Nanobody mutants against the bacterial rhodanese-like domain-containing protein

The target is a rhodanese-like domain-containing protein from Bacteria. Its sequence, numbered from the first residue shown: MLIVDTMPKKDSYDKEHIPGAVQFEFPIEEMKEMSAEQQAAFGKLLGADKARLIVVYCGFPKCGRSHNGAVWAKKLGYANVVRYVGGIKAWNEADYPVAKEQ
The starting nanobody, numbered the same way, straight through without antibody numbering: QVQLQESGGGLVQAGGSLRLSCAASGYDVSDNYEGWYRQAPGKEREFVAAILIGGVTFYADSVKGRFTISRDNAKNTVYLQMNSLKPEDTAVYYCAASELDGPELAYWGQGTQVTVSS

Folding the sequences together gives this model.
């Protein structure tokens, strides 16, 4: 499986993320279009195995970033995409371990 | 070295149940992400179920409500309880583990055959 943190790198991911998560920022607002360059970059991150489980998350249940991440992963042809709806907030409230960069 | 060994497959009638086991060595199941995938002949590998650190679980829509993934940390083993089995569930079932340092390193078991007859 692949876990994708959809939050900003410097202000969020580098400070705290789910262990093993990779990062690709999505906006909070509905992302109706994604440039070909952005689609290629996201597809490269997600990898060649279109059947692998992709888990997307952001900060909390109403965060639009992970919704955008899930929608575009599905548009790129990934069959198995789920949202971890509770996000990093729920992860921290359960006192699960976190990772950071540096 | 990480090794994953599946067991518990076999032939079962439609509506029946099986429990698959995945015994791990060389890493702790409590510190990693584990999943079950399946592959029928001539088809692509399909995600079935996954369990994250702390016990957060995900299921494919086709098995939700029928299959349950669980983990026994004391036995270093991951399970897939399969209930209400259908002929469409016939496949080789693979246990997989993902290292926390990224998507490049995945470990796979050898597979166990599940055959569901009508």
């Amino acid at each position: 499986m692949l876990i994708v943190d959809t939050m900003p790198k410097k202000d969020s991911y580098d400070k705290e993320h789910i262990p093993g998560a990779v990062q690709f920022e999505f906006p909070i607002e509905e992302m109706k279009e994604m440039s070909a360059e952005q689609q290629a970059a996201f597809g490269k991150l997600l990898g060649a195995d279109k059947a692998r489980l992709i888990v997307v998350y952001c900060g909390f249940p109403k965060c639009g970033r992970s919704h955008n991440g899930a929608v575009w992963a599905k548009k790129l042809g990934y069959a198995n995409v789920v949202r971890y709806v509770g996000g990093i907030k729920a992860w921290n409230e359960a006192d699960y371990p976190v990772a950071k960069e540096q | 070295q990480v090794q994953l060994q599946e067991s518990g497959g076999g032939l079962v009638q439609a509506g029946g149940s099986l429990r698959l086991s995945c015994a791990a060595s060389g890493y702790d199941v409590s510190d990693n992400y584990e999943g079950w995938y399946r592959q029928a002949p001539g088809k692509e590998r399909e995600f079935v179920a996954a369990i994250l650190i702390g016990g957060v679980t995900f299921y494919a829509d086709s098995v939700k409500g029928r299959f349950t993934i669980s983990r026994d940390n004391a036995k270093n083993t991951v399970y897939l309880q399969m209930n209400s089995l259908k002929p469409e569930d016939t496949a080789v079932y693979y246990c997989a583990a993902s290292e926390l340092d990224g998507p490049e390193l995945a470990y796979w078991g050898q597979g166990t055959q599940v055959t569901v007859s009508s």

Structures and binding effects on this page are all computational predictions; none has been measured.

1. The first mutant is L52F, in CDR2 of the starting nanobody. Leu52 packs against Met1 and Ile3 of the target, a small greasy contact. The effect of L52F on binding is predicted to be detrimental, so Leu52 stays. The model finds no reliable placement for the mutant, so its new contacts can't be read. A likely reason is size: Phe is also hydrophobic, but its ring is bulkier than the Leu side chain.

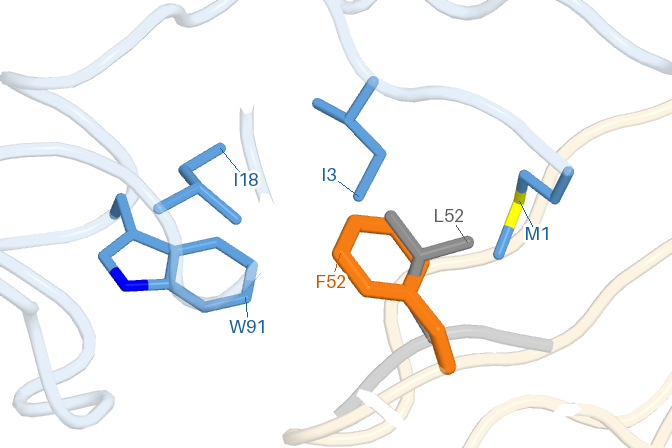
L52F in close-up, with the old side chain gray, the new one orange, and target residues Met1, Ile3, Ile18 and Trp91 blue. Each close-up shows one of several predicted models, with close polar atoms joined by dashes; the text goes by what most predictions agree on, which may be fewer bonds.

2. The next mutation, Y33I, is in CDR1. Tyr33 packs on the target's Met1, Ile3 and Pro19, and its side chain also hydrogen-bonds to the backbone of Pro19. In this model, Y33I appears to leave the binder much worse at binding the target, and the starting design remains the current lead. No trustworthy pose emerges. Ile keeps some hydrophobic character but has neither the ring nor the hydroxyl, and this mutant can't show which loss matters more.

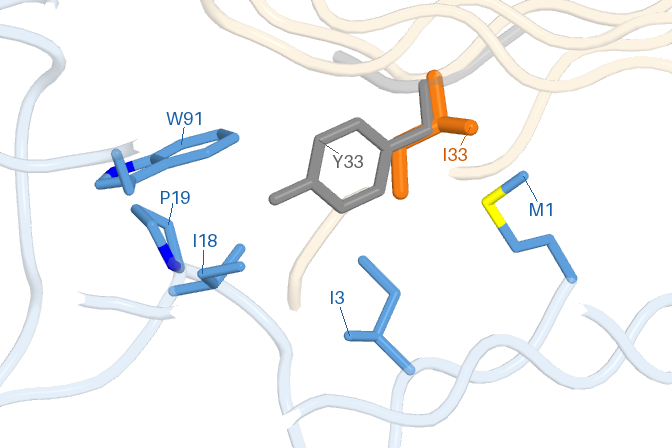
Close-up of Y33I with target residues Met1, Ile3, Ile18, Pro19 and Trp91.

3. F58V is in CDR2. Phe58 packs against Val55, Val82 and Tyr84 of the target, so its ring sits among hydrophobic and aromatic side chains. When F58V is modeled, the complex with the target is predicted to be destabilized, and Phe58 is kept. The mutant's position is too uncertain to list contacts. Val is hydrophobic too, but much smaller, so it probably can't cover the same surface.

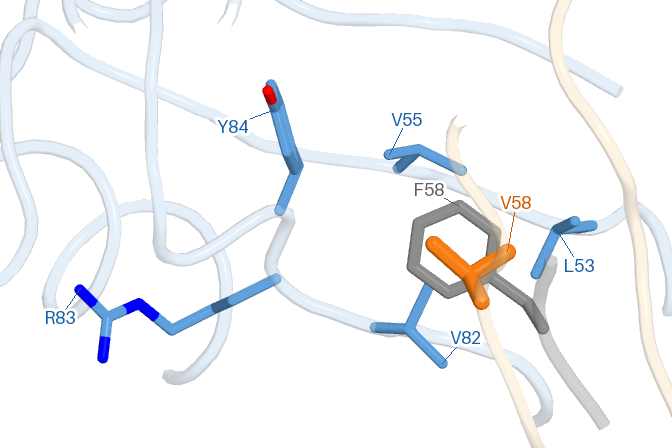
Close-up of F58V with target residues Leu53, Val55, Val82, Arg83 and Tyr84.

4. L52P returns to CDR2 position 52, where Leu52 rests on the target's Met1 and Ile3. For binding to the target, L52P is predicted to be strongly harmful, and the current lead doesn't change. The model can't place this mutant with confidence. Pro lacks the Leu side chain's shape and also restricts the backbone, so the loop may no longer present itself in the same way.

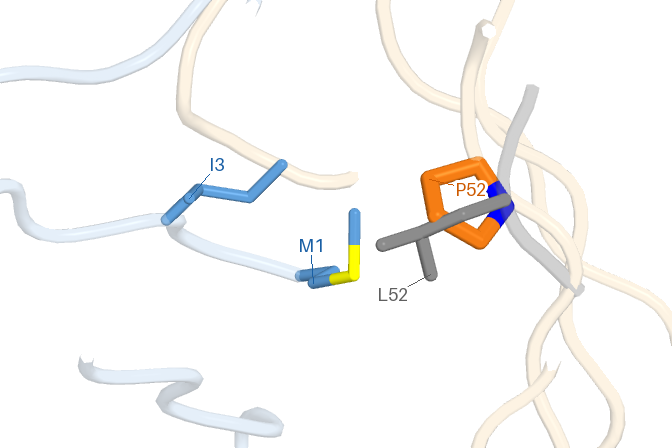
Close-up of L52P with target residues Met1 and Ile3.

5. Y33F is a narrower change at CDR1 position 33. It keeps the aromatic ring and removes only the hydroxyl. In the current lead, Tyr33 packs on Met1, Ile3 and Pro19 of the target and hydrogen-bonds through its side chain to the Pro19 backbone. The effect of Y33F on binding is predicted to be detrimental, so Tyr33 stays. The pose is again unreliable. Since Phe can't make that hydrogen bond, its loss is the likely reason in this design.

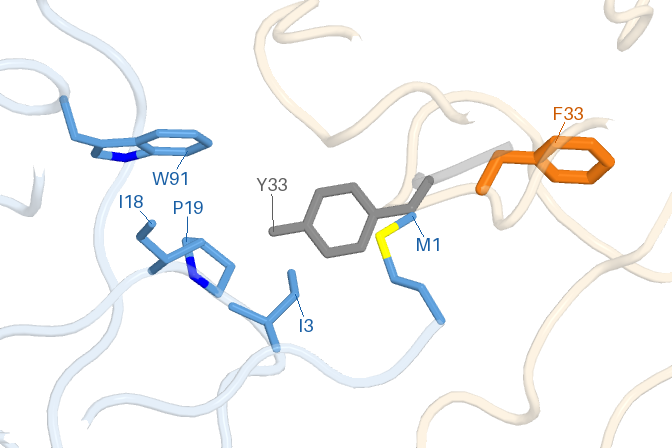
Close-up of Y33F with target residues Met1, Ile3, Ile18, Pro19 and Trp91.

6. I53T is in CDR2. Ile53 packs against Pro19 and Trp91 of the target. In this model, I53T appears to leave the binder much worse at binding the target, and the mutation is dropped. No dependable placement is found. Thr is similar in outline to Val but carries a hydroxyl, so a likely reason is that a more polar side chain suits this hydrophobic contact poorly.

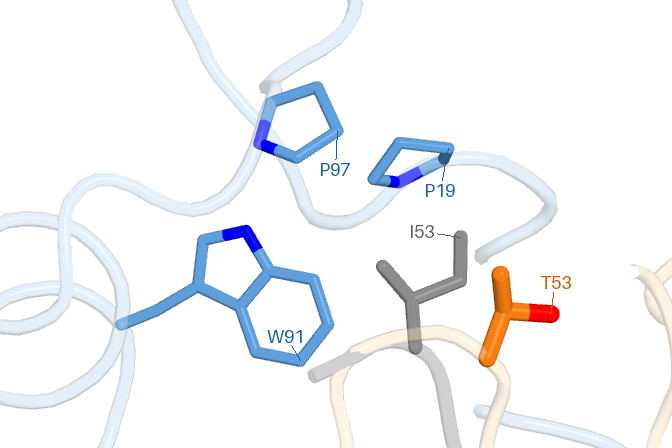
Close-up of I53T with target residues Pro19, Trp91 and Pro97.

7. A106E is in CDR3. Ala106 has no lasting contact with the target. When A106E is modeled, the complex with the target is predicted to be stabilized, and the mutant becomes the current lead. Glu106 forms a salt bridge with the target's Arg52, and its side chain hydrogen-bonds to the backbone of Met1. It also lies near Asp49, which has the same negative charge. The likely reading is that the new attractions outweigh this repulsion.

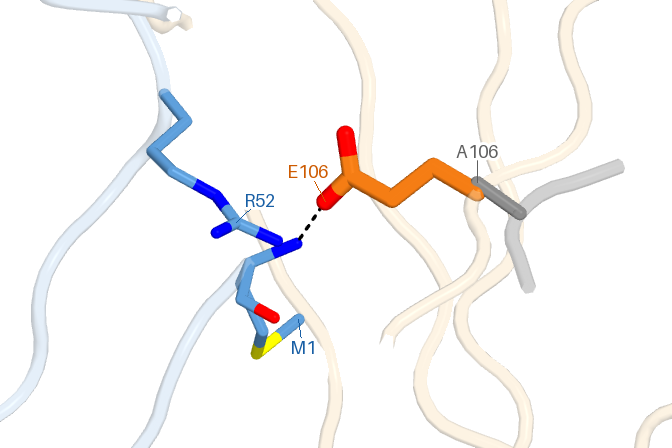
Close-up of A106E with target residues Met1 and Arg52.

8. I53V is made in the new lead, where Ile53 now packs on the target's Pro97. The mutation removes a single carbon from the side chain. For binding to the target, I53V is predicted to be harmful, so Ile53 stays. Val53 packs on both Trp91 and Pro97, which on paper is no poorer than before. The contacts therefore don't explain the result.

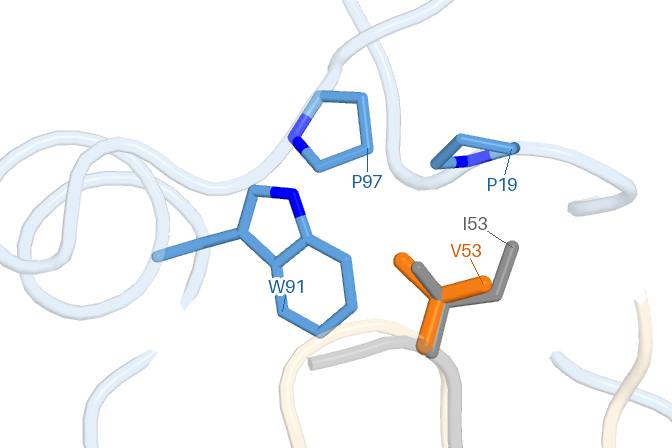
Close-up of I53V with target residues Pro19, Trp91 and Pro97.

9. F58W tests a larger aromatic side chain at CDR2 position 58. Phe58 still packs against Val55, Val82 and Tyr84 of the target. The effect of F58W on binding is predicted to be detrimental, and the current lead keeps Phe58. The mutant has no reliable pose. Since the smaller Val also does worse here, the site probably favors a side chain close to Phe in size.

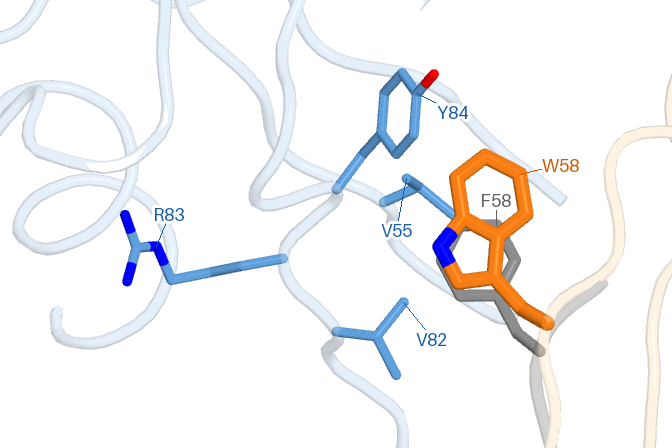
Close-up of F58W with target residues Val55, Val82, Arg83 and Tyr84.

10. L52A trims CDR2 position 52 to a single methyl group. Leu52 packs on Met1 and Ile3 of the target. In this model, L52A appears to leave the binder much worse at binding the target, so it isn't carried forward. The predicted placement can't be trusted. Ala is hydrophobic but short, and it probably leaves much of the Leu contact unfilled.

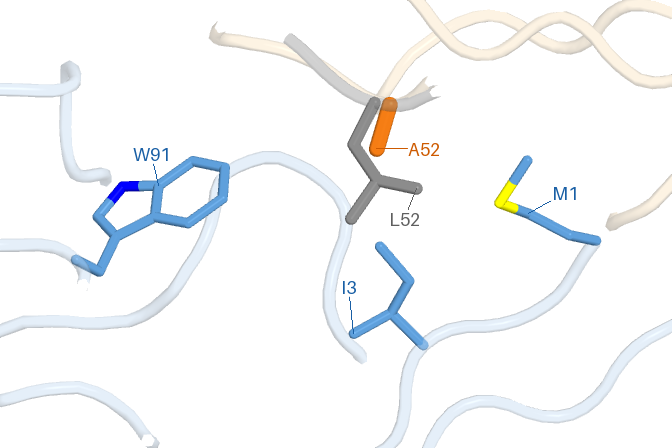
Close-up of L52A, laid onto the earlier design's pose, with target residues Met1, Ile3 and Trp91.

11. This mutant combines four mutations: E34I in CDR1, I51S and V56T in CDR2, and E104L in CDR3. Glu34 and Ile51 only graze the target's Met1. Val56 packs on Tyr84, Trp91 and Tyr96, and Glu104 forms a salt bridge with Arg52. When E34I, I51S, V56T and E104L are modeled together, the complex with the target is predicted to be destabilized, and the lead stands. The binder sits differently on the target. Ile34 and Ser51 have no steady contact, Thr56 lightly meets Lys50, and Leu104 packs on Ala41. Losing the salt bridge and the Val56 packing may both contribute, but the mutant can't separate the four changes.

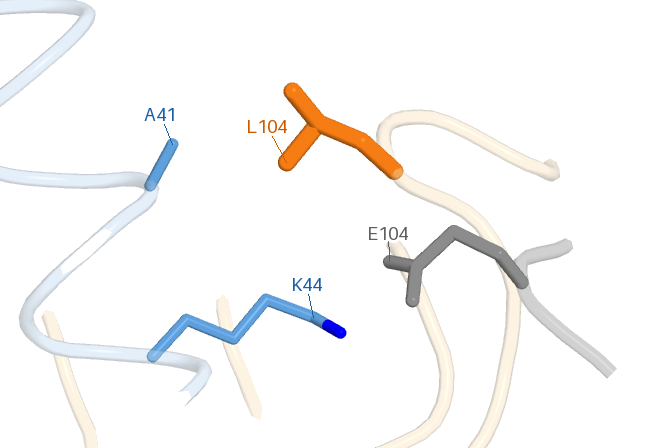
Close-up of E104L, with the old binder laid onto the new pose and target residues Ala41 and Lys44 shown.

12. L100V is in CDR3. Leu100 makes only slight contact with Pro19 and Gly20 of the target. For binding to the target, L100V is predicted to be beneficial, and it joins the current lead. Val100 packs properly on Pro19, and the binder's Leu52 gains packing on the target's Trp91. The smaller side chain perhaps fits this spot better.

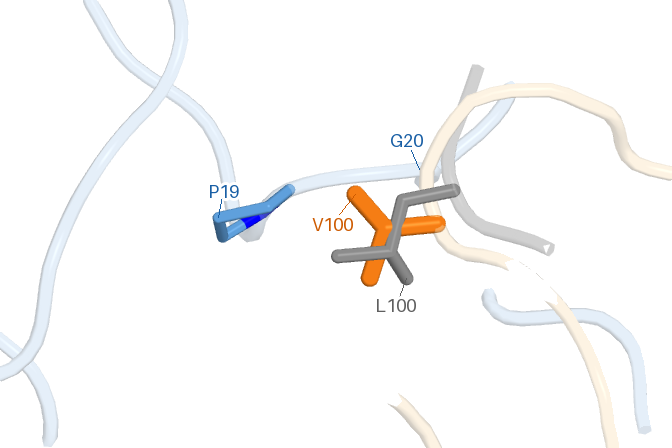
Close-up of L100V with target residues Pro19 and Gly20.

13. V56L lengthens the side chain at CDR2 position 56. Val56 packs among three aromatic residues of the target, Tyr84, Trp91 and Tyr96. The effect of V56L on binding is predicted to be strongly detrimental, and Val56 is retained. The model gives no dependable pose. Leu is just as greasy, so the likely problem is its extra size.

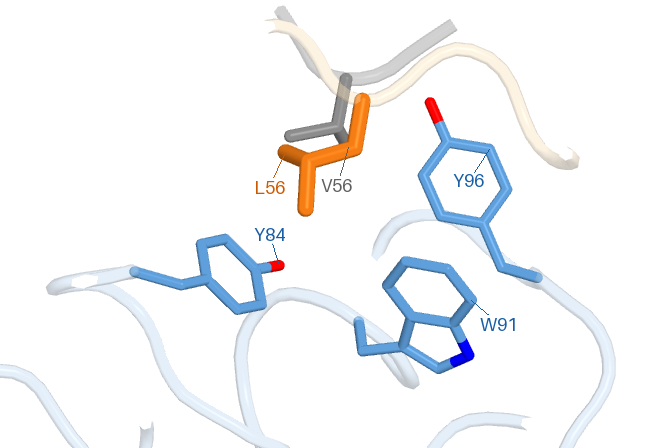
Close-up of V56L with target residues Tyr84, Trp91 and Tyr96.

14. A50M puts a long, flexible side chain at the start of CDR2. Ala50 lightly touches Met1 and Leu53 of the target. In this model, A50M appears to leave the binder much worse at binding the target, and the lead is unchanged. Its placement is unreliable. Ala50 is already close to the target, so crowding by the larger Met is a plausible reason.

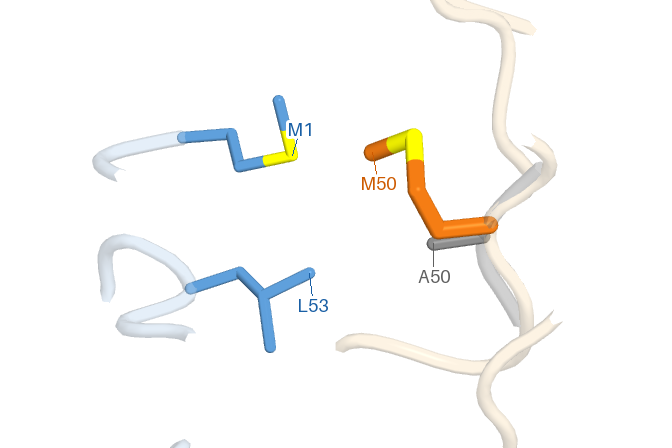
Close-up of A50M with target residues Met1 and Leu53.

15. I53V is tried again, now in the lead that carries Val100. Ile53 packs on the target's Pro97. When I53V is modeled here, the complex with the target is predicted to be destabilized, so Ile53 stays once more. Val53 makes only faint contact with Pro97. In this background, the shorter side chain probably gives up some packing.

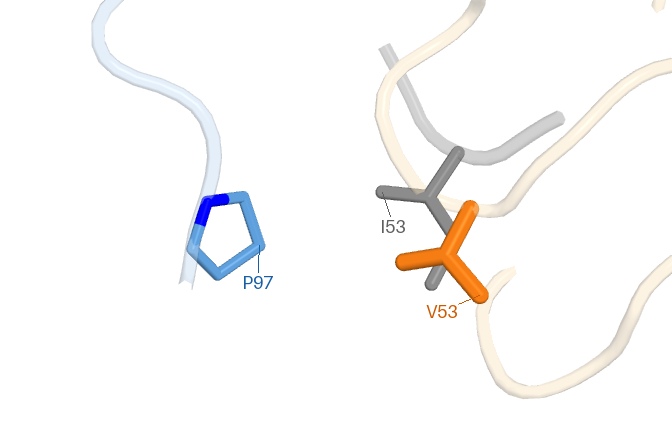
Close-up of I53V in the later lead, with target residue Pro97.

16. S98T is in CDR3. The Ser98 side chain hydrogen-bonds to the backbone of the target's Met1. For binding to the target, S98T is predicted to be beneficial, and Thr98 enters the current lead. Thr has the same hydroxyl plus one methyl group, and it keeps the same hydrogen bond. The listed contacts are identical, so they don't show where the gain comes from.

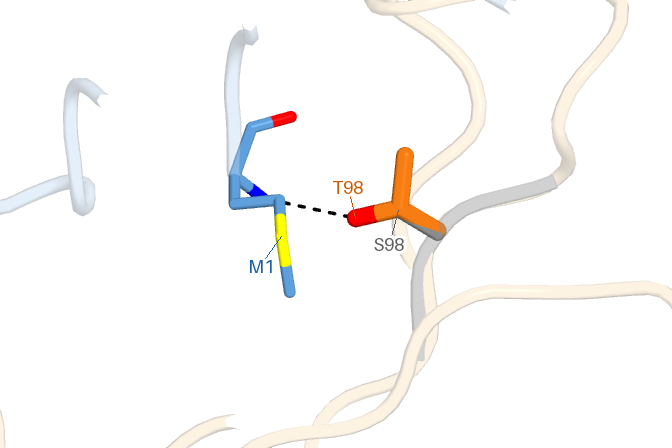
Close-up of S98T with target residue Met1.

17. Four mutations come together here: I53V in CDR2, and D101S, G102R and E104L in CDR3. Ile53 packs on Pro97 of the target, while Asp101, Gly102 and Glu104 have no steady target contact. The combined effect of I53V, D101S, G102R and E104L on binding is predicted to be favorable, and all four are carried forward. Val53 still packs on Pro97, Ser101 and Arg102 remain without steady contact, and Leu104 lightly touches Leu2, Val22, Leu45 and Arg52. The binder's Pro103 also gains packing on the target's Gly20. The added hydrophobic contact in CDR3 may help, but no single mutation can be credited.

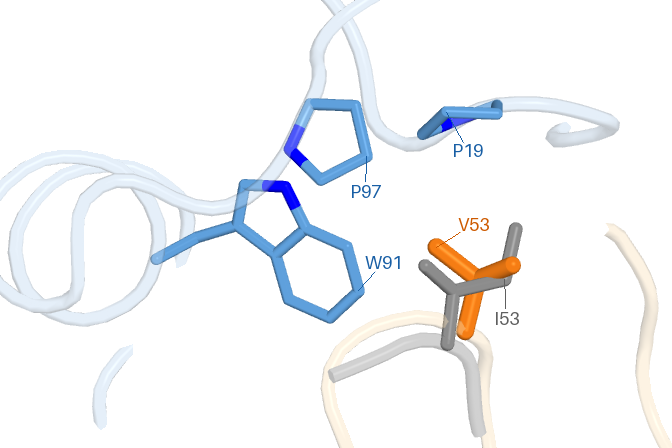
Close-up of I53V from the four-mutation mutant, with target residues Pro19, Trp91 and Pro97.

18. D31T, in CDR1, replaces a negative side chain with a neutral polar one. Asp31 has no steady contact with the target. In this model, D31T appears to leave the binder no better or worse at binding the target, and Asp31 is kept. Thr31 doesn't make steady contact either, which fits a position that plays little direct part in the interface.

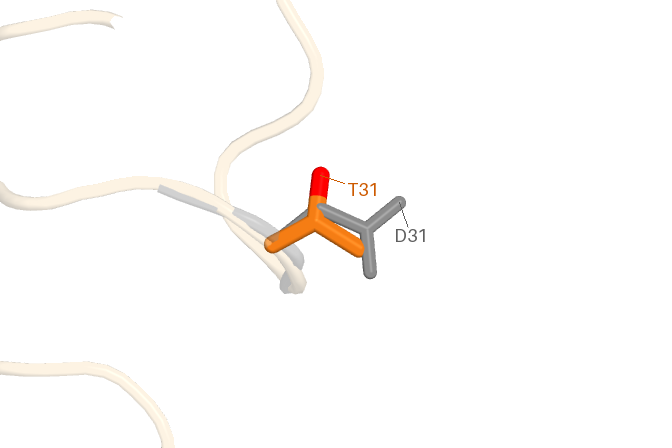
Close-up of D31T, where no target residue is close enough to be drawn.

19. Y33L revisits CDR1 position 33. Tyr33 packs on Met1, Ile3 and Pro19 of the target and hydrogen-bonds to the Pro19 backbone. When Y33L is modeled, the complex with the target is predicted to be essentially unaffected, and the current lead keeps Tyr33. Leu33 still packs on Met1 and Ile3 but loses the hydrogen bond. Nearby, Val53 moves its packing from Pro97 to Pro19, while the Gly54 backbone hydrogen bond to Tyr96 and the Pro103 packing on Gly20 disappear. The retained hydrophobic contact may offset these losses. The hydroxyl therefore doesn't look essential in this later background.

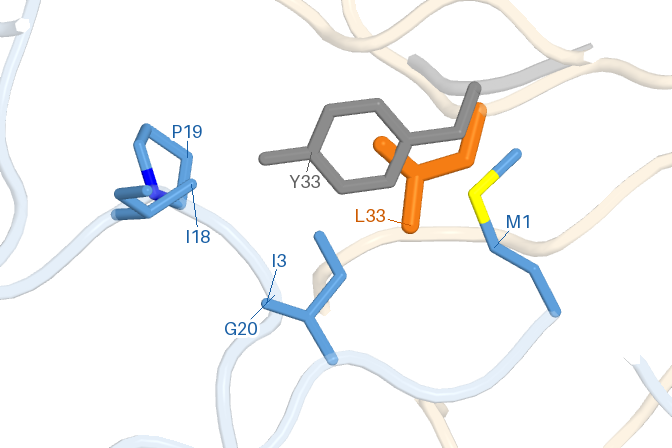
Close-up of Y33L with target residues Met1, Ile3, Ile18, Pro19 and Gly20.

The best design overall is the lead from mutant 17, which carries I53V, S98T, L100V, D101S, G102R, E104L and A106E. It is predicted to bind far better than the starting nanobody: QVQLQESGGGLVQAGGSLRLSCAASGYDVSDNYEGWYRQAPGKEREFVAAILVGGVTFYADSVKGRFTISRDNAKNTVYLQMNSLKPEDTAVYYCAATEVSRPLLEYWGQGTQVTVSS

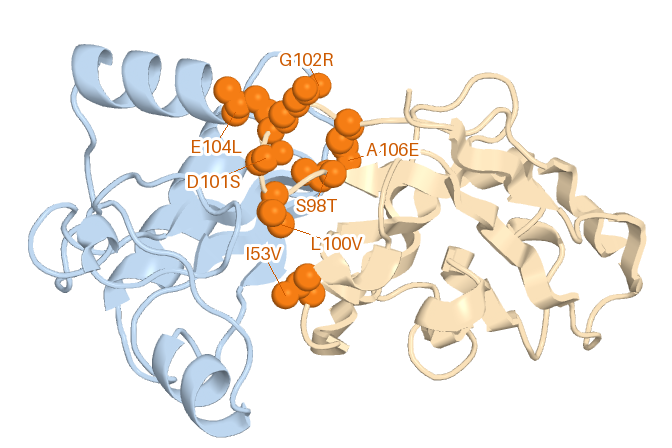
The whole final complex, with the target pale blue, the binder pale orange, and the side chains that differ from the start shown as orange spheres.

What this target wants from a binder

The predictions favor a mostly hydrophobic surface of closely sized side chains, with a few polar contacts at its edge. In CDR2, position 52 favors Leu against the target's Met1, Ile3 and Trp91; Phe, Ala and Pro all do worse. Position 58 favors Phe against Val55, Val82 and Tyr84, with both Val and Trp predicted to be worse. Position 56 favors Val beside Tyr84, Trp91 and Tyr96. Leu is much worse there, while Thr was tested only within a losing group. Position 50 favors Ala over the bulkier Met.

Position 53 needs a hydrophobic side chain, and Thr is a poor choice. Ile is predicted to be better than Val in both single comparisons, yet Val sits in the best design as part of a favorable group, so its own contribution there is unknown. Position 33 favors Tyr over Phe or Ile in the starting design, but Leu does about as well in the final one.

In CDR3, the predictions favor Val100 against Pro19, Thr98 hydrogen-bonding to the Met1 backbone, and Glu106 pairing with Arg52. Leu104 appears in one losing group and one winning group, so its value stays open. In the framework, Arg45 forms a salt bridge with Asp49 and Phe47 packs on Leu53 and Asn80. Neither was mutated, so keeping them is a cautious choice, not a tested one.

The main things to avoid are oversized side chains at positions 50, 52, 56 and 58, undersized ones at 52 and 58, and a polar side chain at 53. Position 31 seems free to vary, at least between Asp and Thr.